Designing a minibinder against a Trm112 family protein

A surface that mixes exposed hydrophobic side chains with charged groups and open backbone poses a chemical problem: a binder must cover the greasy parts without burying polar groups that have no partner. The site considered here, on a Trm112 family protein from Pseudomonadota, is of this kind. Its loops offer valine, isoleucine, leucine and proline, while the neighbouring helices carry several charges.

Target sequence: MDTKHLDMIVCPVTKSPLQHLDSERLAQMNTAIDAGGVHNHAEQSVSESLGEALVTHDGRVIYPIVDGIPILLEEESIDWNQIVE

Starting binder sequence: SKSIKEVADELAELFKKILGADNVEAEIEVEGDNIYVMQYIYQGKNAIELRLGPHHKNTPPEEVRKKVMEQFEERREFIKKLVEKAKEIEARR

The 93-residue binder meets this site mainly through its third strand and second helix. Every structure and outcome below comes from computation, and nothing has been measured. Each variant is built from the current lead, initially the starting design, and compared with it. Replacements, written like L50F, are always in the binder.

Variant 1 combines E27K, E49A and I89L. Binder E27 has no steady contact with the target, E49 forms a salt bridge with target K15, and I89 rests against target I71, L73 and E76. Together the replacements are predicted to destabilize the complex greatly, and they are dropped. The model cannot place this binder reliably, so there are no new contacts to read, and the three effects cannot be separated.

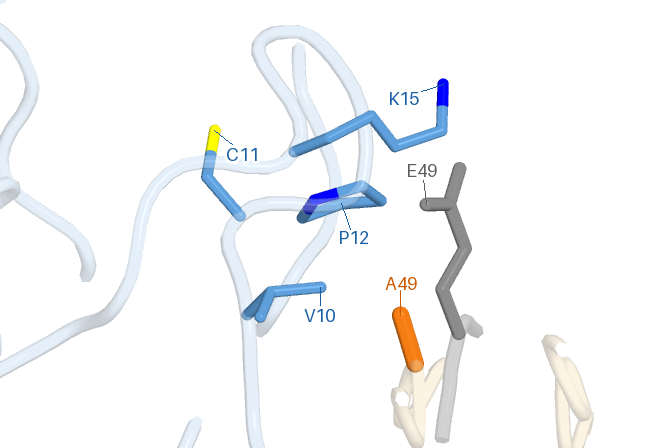
E49A is shown near target V10, C11, P12 and K15, with the old side chain gray, the new one orange and the target's residues blue, as in all the close-ups. The close-ups each come from a single predicted structure, whose polar contacts are dashed; the text goes by what most predictions agree on, which may be fewer bonds.

Variant 2 makes one replacement, L50F, in the third strand, where the leucine lies against target M8. It ranks lower than the starting design. The phenylalanine still reaches M8, but binder L52 loses its own contact with that methionine. The bulkier ring may disturb the fit of neighbouring side chains while adding no new partner.

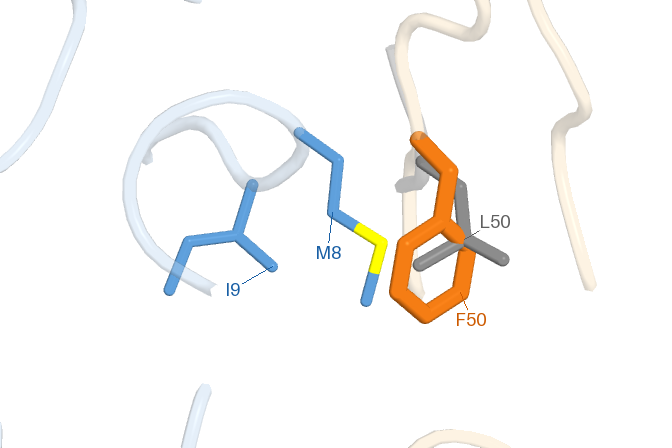
L50F is shown with target M8 and I9.

Variant 3 tries N46M in the same strand, where the asparagine touches target L73. The result is expected to be a weaker binder and is set aside. Methionine keeps the L73 contact and binder E49 gains one with target V10, but binder R51 loses V10 and F78 loses target I69. A greasier residue here seems to shift the fit without improving it.

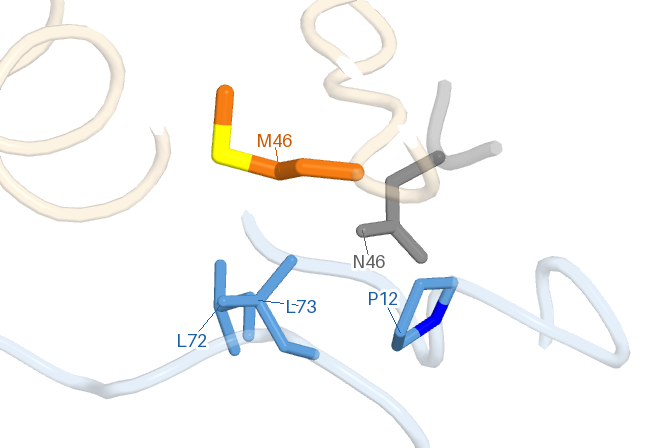
N46M is shown with target P12, L72 and L73, the old binder being laid onto the new pose.

Variant 4 pairs N46E with K85R. Binder N46 touches target L73, and K85, in the second helix, touches target I71. The pair is predicted to stabilize the complex, and this variant becomes the current lead. E46 keeps L73 and hydrogen-bonds to the backbone of target E74, despite the like charge of target E75 nearby. R85 lies along target V66, I69 and I71 and hydrogen-bonds to the backbone of V66 and I69, while binder I48 gains target L72. Carboxylates suit exposed backbone NH groups and arginine suits carbonyls, so either replacement could contribute.

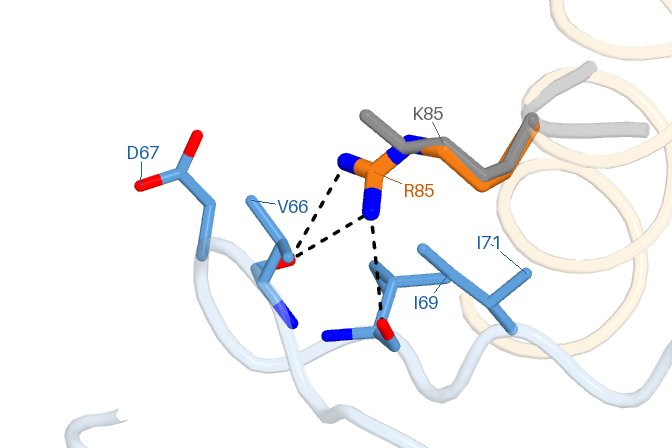
K85R is shown with target V66, D67, I69 and I71.

Variant 5 alters the second helix with F78Y and L82M. Binder F78 sits among target M1, H5, M8, I69 and P70, and L82 covers target P70 and L72. A large loss is predicted, and the lead stays unchanged. No dependable binding arrangement emerges. A hydroxyl may be hard to accommodate in this mostly nonpolar patch, or the flexible methionine may fit less well than leucine.

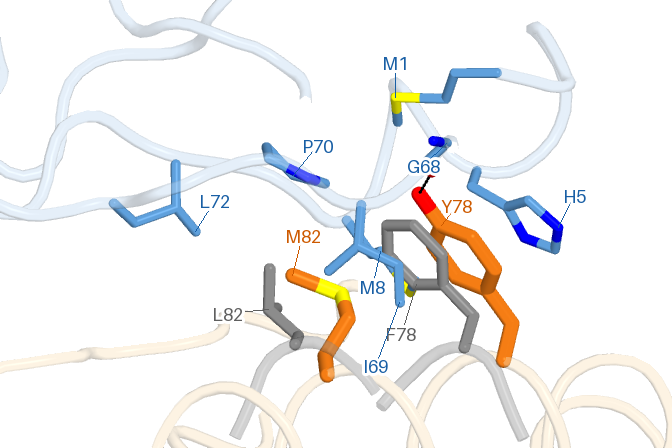
F78Y and L82M are shown with target M1, H5, M8, I69, P70 and L72.

Variant 6 carries E46M, L50Y and R51Q. Binder E46 touches target L73 and bonds to the backbone of target E74, L50 meets target M8, and R51 pairs its backbone with that of M8 while touching target V10. This variant ranks far lower. Y50 retains M8, but M46 only grazes target L72 and L73, and Q51 has no steady contact. The loss of backbone bonds at both ends of the strand is a plausible cause, and a new salt bridge from binder R92 to target E76 does not compensate.

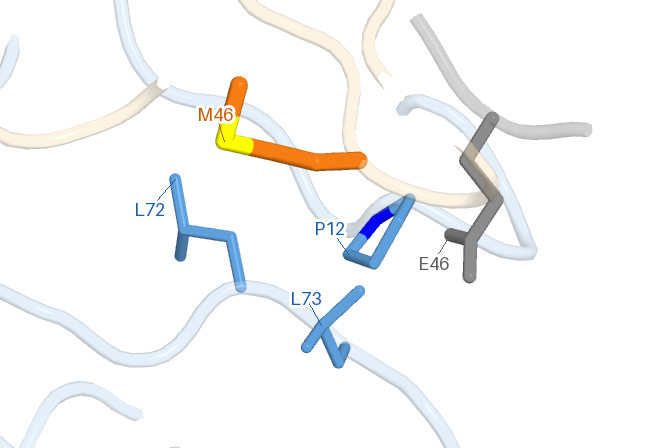
E46M is shown with target P12, L72 and L73, the old binder being laid onto the new pose.

Variant 7 introduces E46K, F78M and R93L. Binder E46 bonds to the backbone of target E74, F78 fills the patch around target M8 and P70, and R93 forms salt bridges with target E75 and E76. The combination is expected to hurt badly and is discarded. Its position on the target is uncertain. It gives up a hydrogen-bond acceptor, an aromatic ring and a complementary charge at once, and any of these could matter.

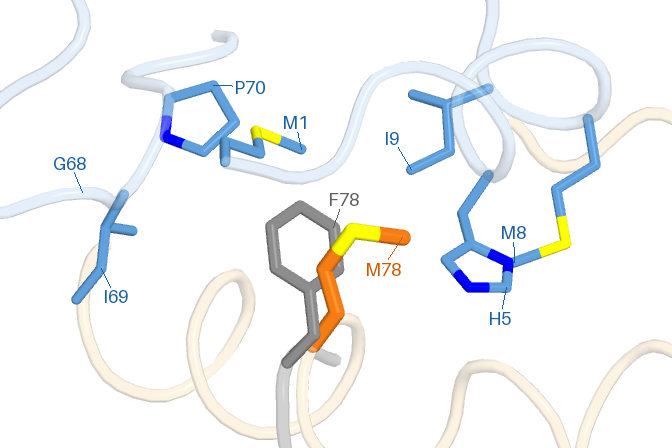
F78M is shown with target M1, H5, M8, I69 and P70.

Variant 8 consists of A47M, E74S and F78L. Binder A47 only brushes target P12 and L72, and binder E74 brushes target K4, whereas F78 has broad contact with target M1, H5, M8, I69 and P70. The prediction is a much weaker binder. M47 and S74 remain marginal, and L78 reaches only target I9 and P70. Binder L50 and I79 also lose target M8. Leucine may be too small to span the patch, although it is not tested alone.

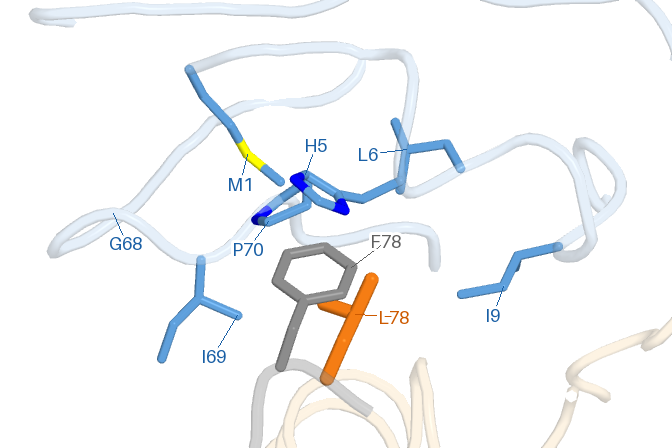
F78L is shown with target M1, H5, I9, I69 and P70.

Variant 9 is the single replacement E49L, at a third-strand glutamate that forms a salt bridge with target K15. It brings a predicted gain and becomes the current lead. The leucine nestles against target V10, P12 and K15, while binder E27 takes up a salt bridge with K15. Binder E46 also gains a hydrogen bond to the backbone of target E75. Position 49 apparently does better covering nonpolar surface, with a neighbour looking after the lysine's charge.

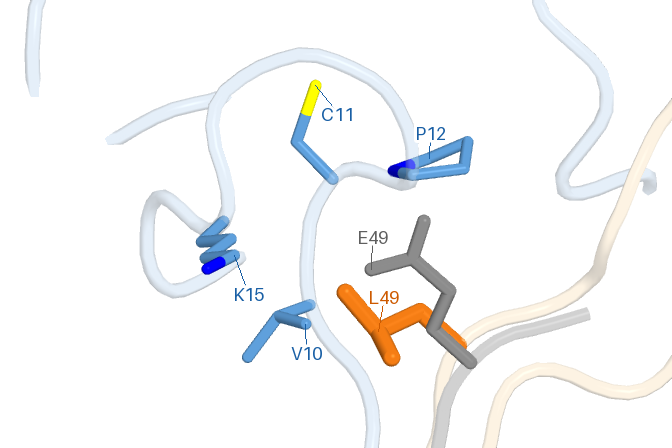
E49L is shown with target V10, C11, P12 and K15.

Variant 10 shortens a side chain in the first strand with E29D. The glutamate makes only glancing contact with target K15. The ranking is essentially unchanged, and the lead keeps E29. Aspartate is just as peripheral, and binder L49 loses its contact with K15 at no evident cost. Either acid seems to serve at this edge.

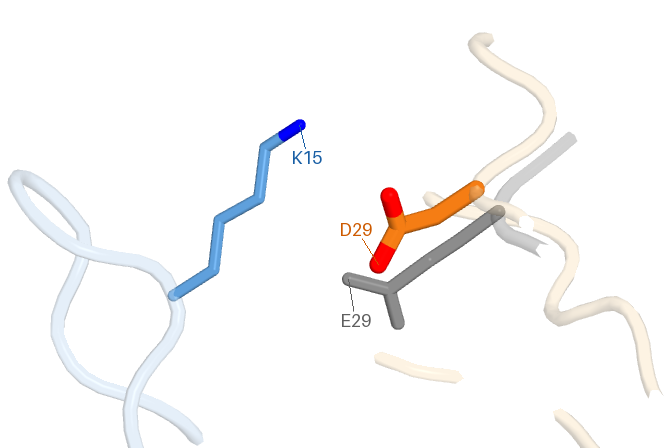
E29D is shown with target K15.

Variant 11 brings together E27D, E46R and L52M. Binder E27 pairs with target K15, E46 touches target L73 and bonds to the backbone of target E74 and E75, and L52 contacts target M8. The set is predicted to destabilize the complex and is not kept. D27 and M52 have no steady contacts. R46 forms a salt bridge with target E75 but lacks the backbone bonds and the L73 contact. That bridge, and a new hydrogen bond from binder Y40 to K15, apparently fail to cover the losses.

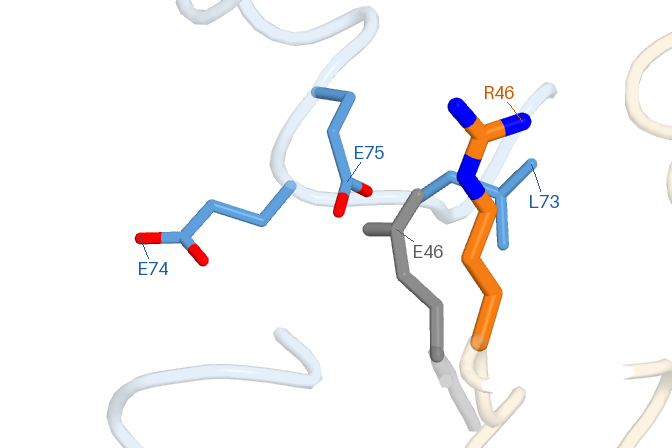
E46R is shown with target L73, E74 and E75.

Variant 12 tests R51K with R85P. Binder R51 pairs with the backbone of target M8 and touches target V10, while R85 lies along target V66, I69 and I71, bonding to that loop's backbone. It ranks far below the lead. K51 preserves the arginine's contacts, but P85 keeps only I71, and binder A86 and I89 lose target L73 and I71, respectively. Proline lacks the backbone NH that a helix needs, which makes distortion of the second helix the likelier explanation.

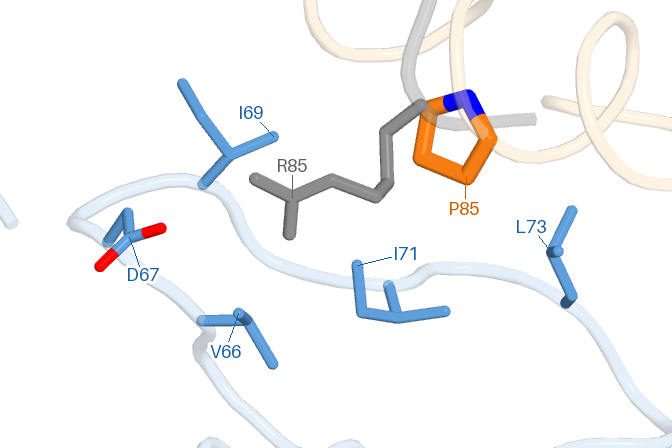
R85P is shown with target V66, D67, I69, I71 and L73.

Variant 13 reverses one charge with E46K. The glutamate touches target L73 and bonds to the backbone of target E74 and E75, close to the acidic side chain of E75. The replacement is expected to hurt, so E46 stays. Lysine makes a salt bridge with E75 but loses L73 and the backbone bonds, as arginine did. Accepting hydrogen bonds at the start of this target helix seems to be worth more than matching its side-chain charge.

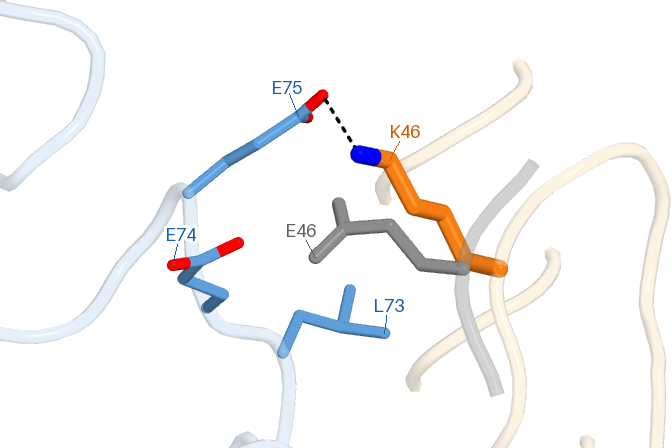
E46K is shown with target L73, E74 and E75.

Variant 14 makes the replacement R85L, where the arginine covers target V66, I69 and I71 and bonds to the backbone of V66 and I69. It ranks about level with the lead, which retains R85. Leucine touches I69 and I71 without those hydrogen bonds, and binder Y40 bonds to target K15. The arginine's bonds therefore look dispensable when a helix-friendly, nonpolar side chain covers the two isoleucines.

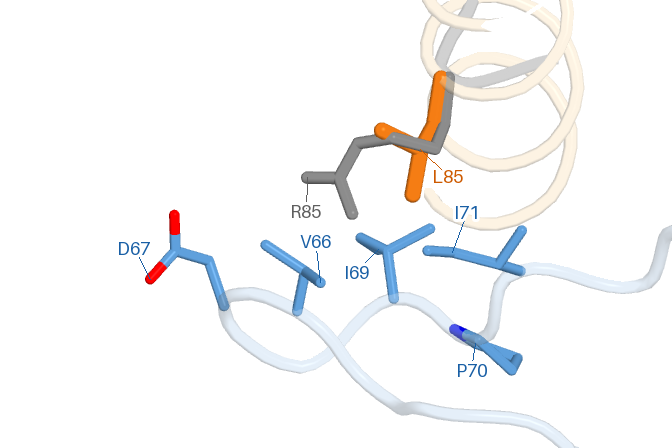
R85L is shown with target V66, D67, I69, P70 and I71.

Variant 15 changes the third strand with A47G, L50N and L52A. In the lead, binder A47 grazes target P12 and L72, L50 grazes target M8 and I9, and L52 rests on M8. A large predicted loss rules the variant out. The model finds no convincing placement for it. Since the original contacts are modest, the damage may lie partly in the strand itself, which loses hydrophobic bulk and gains a flexible glycine.

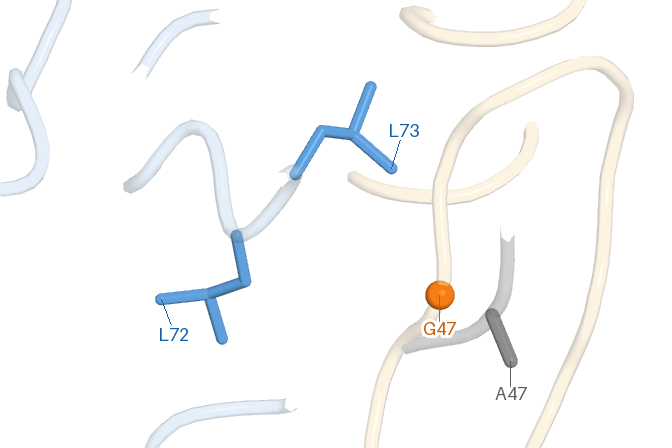
A47G is shown with target L72 and L73, the variant being laid onto the earlier design's pose.

Variant 16 places two valines in that strand, R51V and L52V. Binder R51 pairs with the backbone of target M8 and touches target V10, and L52 contacts M8. This is expected to be a far weaker binder than the lead. V51 scarcely reaches M8 and loses the backbone pairing, while V52 has no steady contact. The bridge from binder E27 to target K15 and the backbone bonds of binder E46 also disappear, suggesting that the whole strand sits differently.

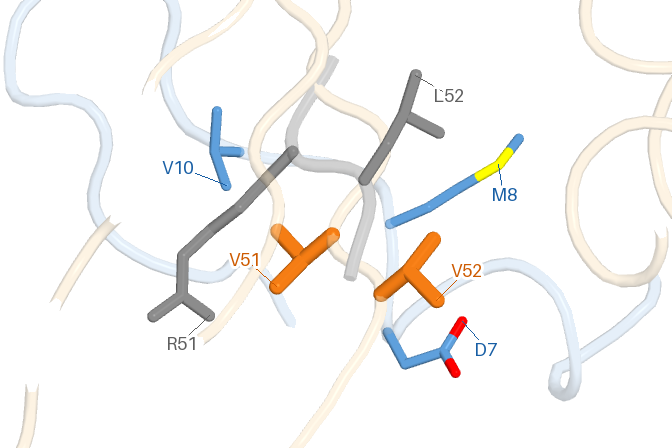
R51V and L52V are shown with target D7, M8 and V10.

Variant 17 turns to the second helix with R75Y. The binder's arginine bonds to the backbone of target K4, forms a salt bridge with target D7, and touches target H5 and M8. Tyrosine is predicted to destabilize the complex and is not adopted. Its ring lies against K4, H5 and M8 but makes neither polar interaction. Surface coverage without a polar partner may be insufficient here.

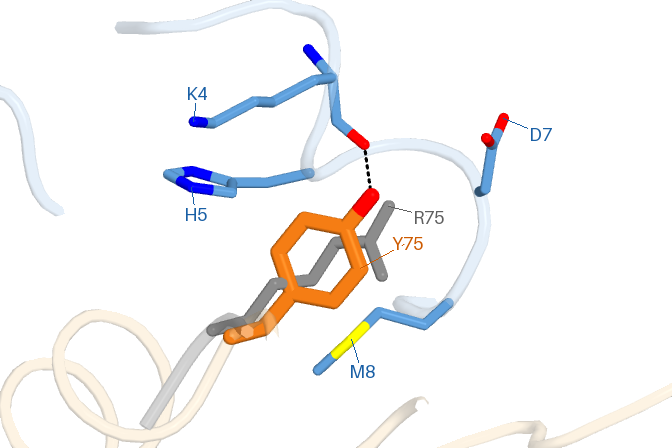
R75Y is shown with target K4, H5, D7 and M8.

Variant 18 combines N23D, A47H and R75H. Binder N23 has no steady target contact, A47 brushes target P12 and L72, and R75 engages target K4, H5, D7 and M8. The variant ranks higher and becomes the current lead. H47 rests on P12 and hydrogen-bonds to its backbone, while D23 stays out of contact. H75 gives up the D7 bridge but touches K4, H5 and M8 and, unlike tyrosine, hydrogen-bonds to H5. These bonds may outweigh the lost contacts of binder L49 with target K15 and L52 with M8, though no single replacement can be credited.

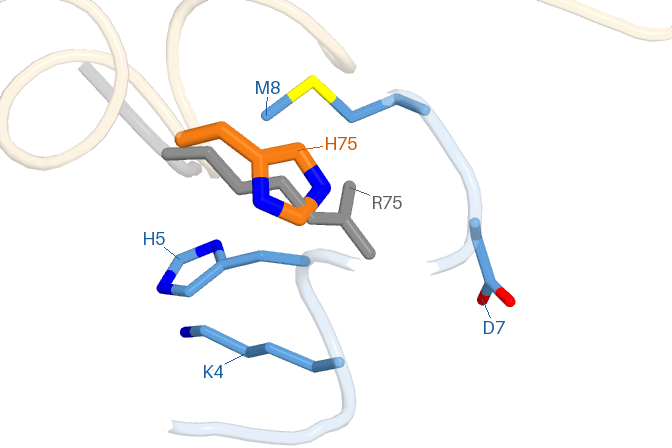
R75H is shown with target K4, H5, D7 and M8.

Variant 19 carries Y40F, F78A and R93K. Binder Y40 lightly touches target K15, F78 spans target M1, H5, M8, I69 and P70, and R93 bridges to target E75 and E76. The predicted loss is large, and the lead stands. A78 reaches only H5, and K93 has no steady contact. F40 settles against K15 and binder L49 gains a backbone bond with target V10, but these seem small returns for an emptied hydrophobic patch and the missing salt bridges.

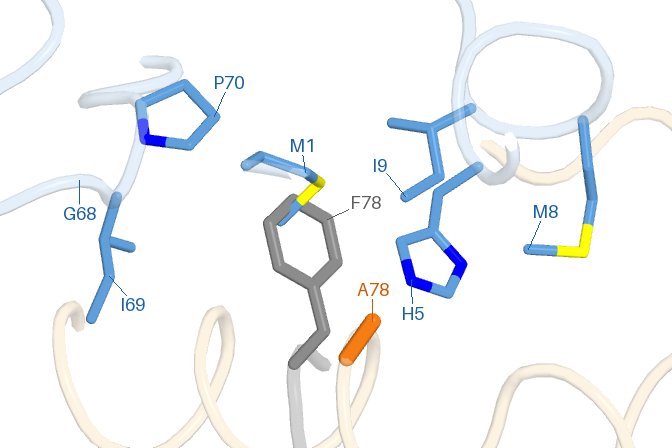
F78A is shown with target M1, H5, M8, I69 and P70.

The best design is variant 18, which carries N23D, N46E, A47H, E49L, R75H and K85R. It ranks far higher than the starting design, and its interface is predicted with confidence.

Final binder sequence: SKSIKEVADELAELFKKILGADDVEAEIEVEGDNIYVMQYIYQGKEHILLRLGPHHKNTPPEEVRKKVMEQFEEHREFIKKLVERAKEIEARR

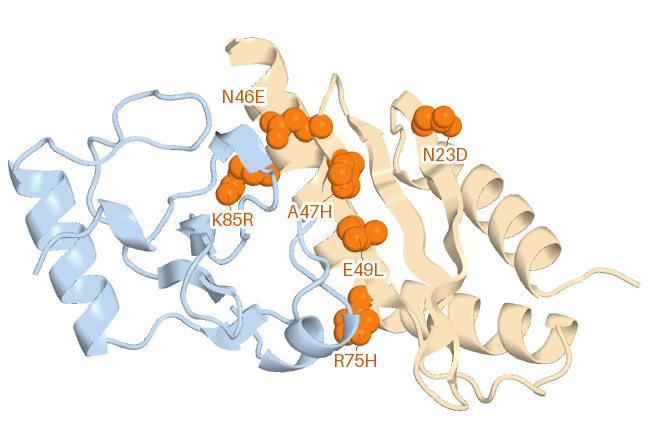
The final complex is shown with the target pale blue, the binder pale orange and the side chains that differ from the start as orange spheres.

Along the binder's third strand, the predictions favor a mixture of backbone recognition and nonpolar cover. Glutamate at 46 meets the backbone of target E74 and E75, and is preferred to lysine despite the nearby negative charge. Leucine at 49 covers target V10 and P12, leaving binder E27 to pair with target K15. Binder R51 holds a backbone pairing with target M8, which lysine preserves but the variants with glutamine or valine lose. Histidine at 47 suits target P12, although its own contribution is not isolated.

Along the second helix, the predictions favor keeping binder F78 in the patch formed by target M1, H5, M8, I69 and P70. Every variant that replaces it ranks far lower, though each also carries other replacements. Binder I79, L82, A86 and I89 extend the nonpolar cover from target M8 to P70, I71, L72 and L73. Position 75 appears to need a side chain that both touches the target's first helix and hydrogen-bonds to it, as arginine and histidine do. Position 85 accepts arginine or leucine, and binder R93 supplies a positive charge for target E75 and E76.

The predictions argue against methionine or a positive charge at 46, aromatic bulk at 50, tyrosine at 75, proline within the second helix, and stripping side-chain bulk from the third strand. Across this site, they favor judging a salt bridge by the backbone bonds and nonpolar contacts that must be given up to make it.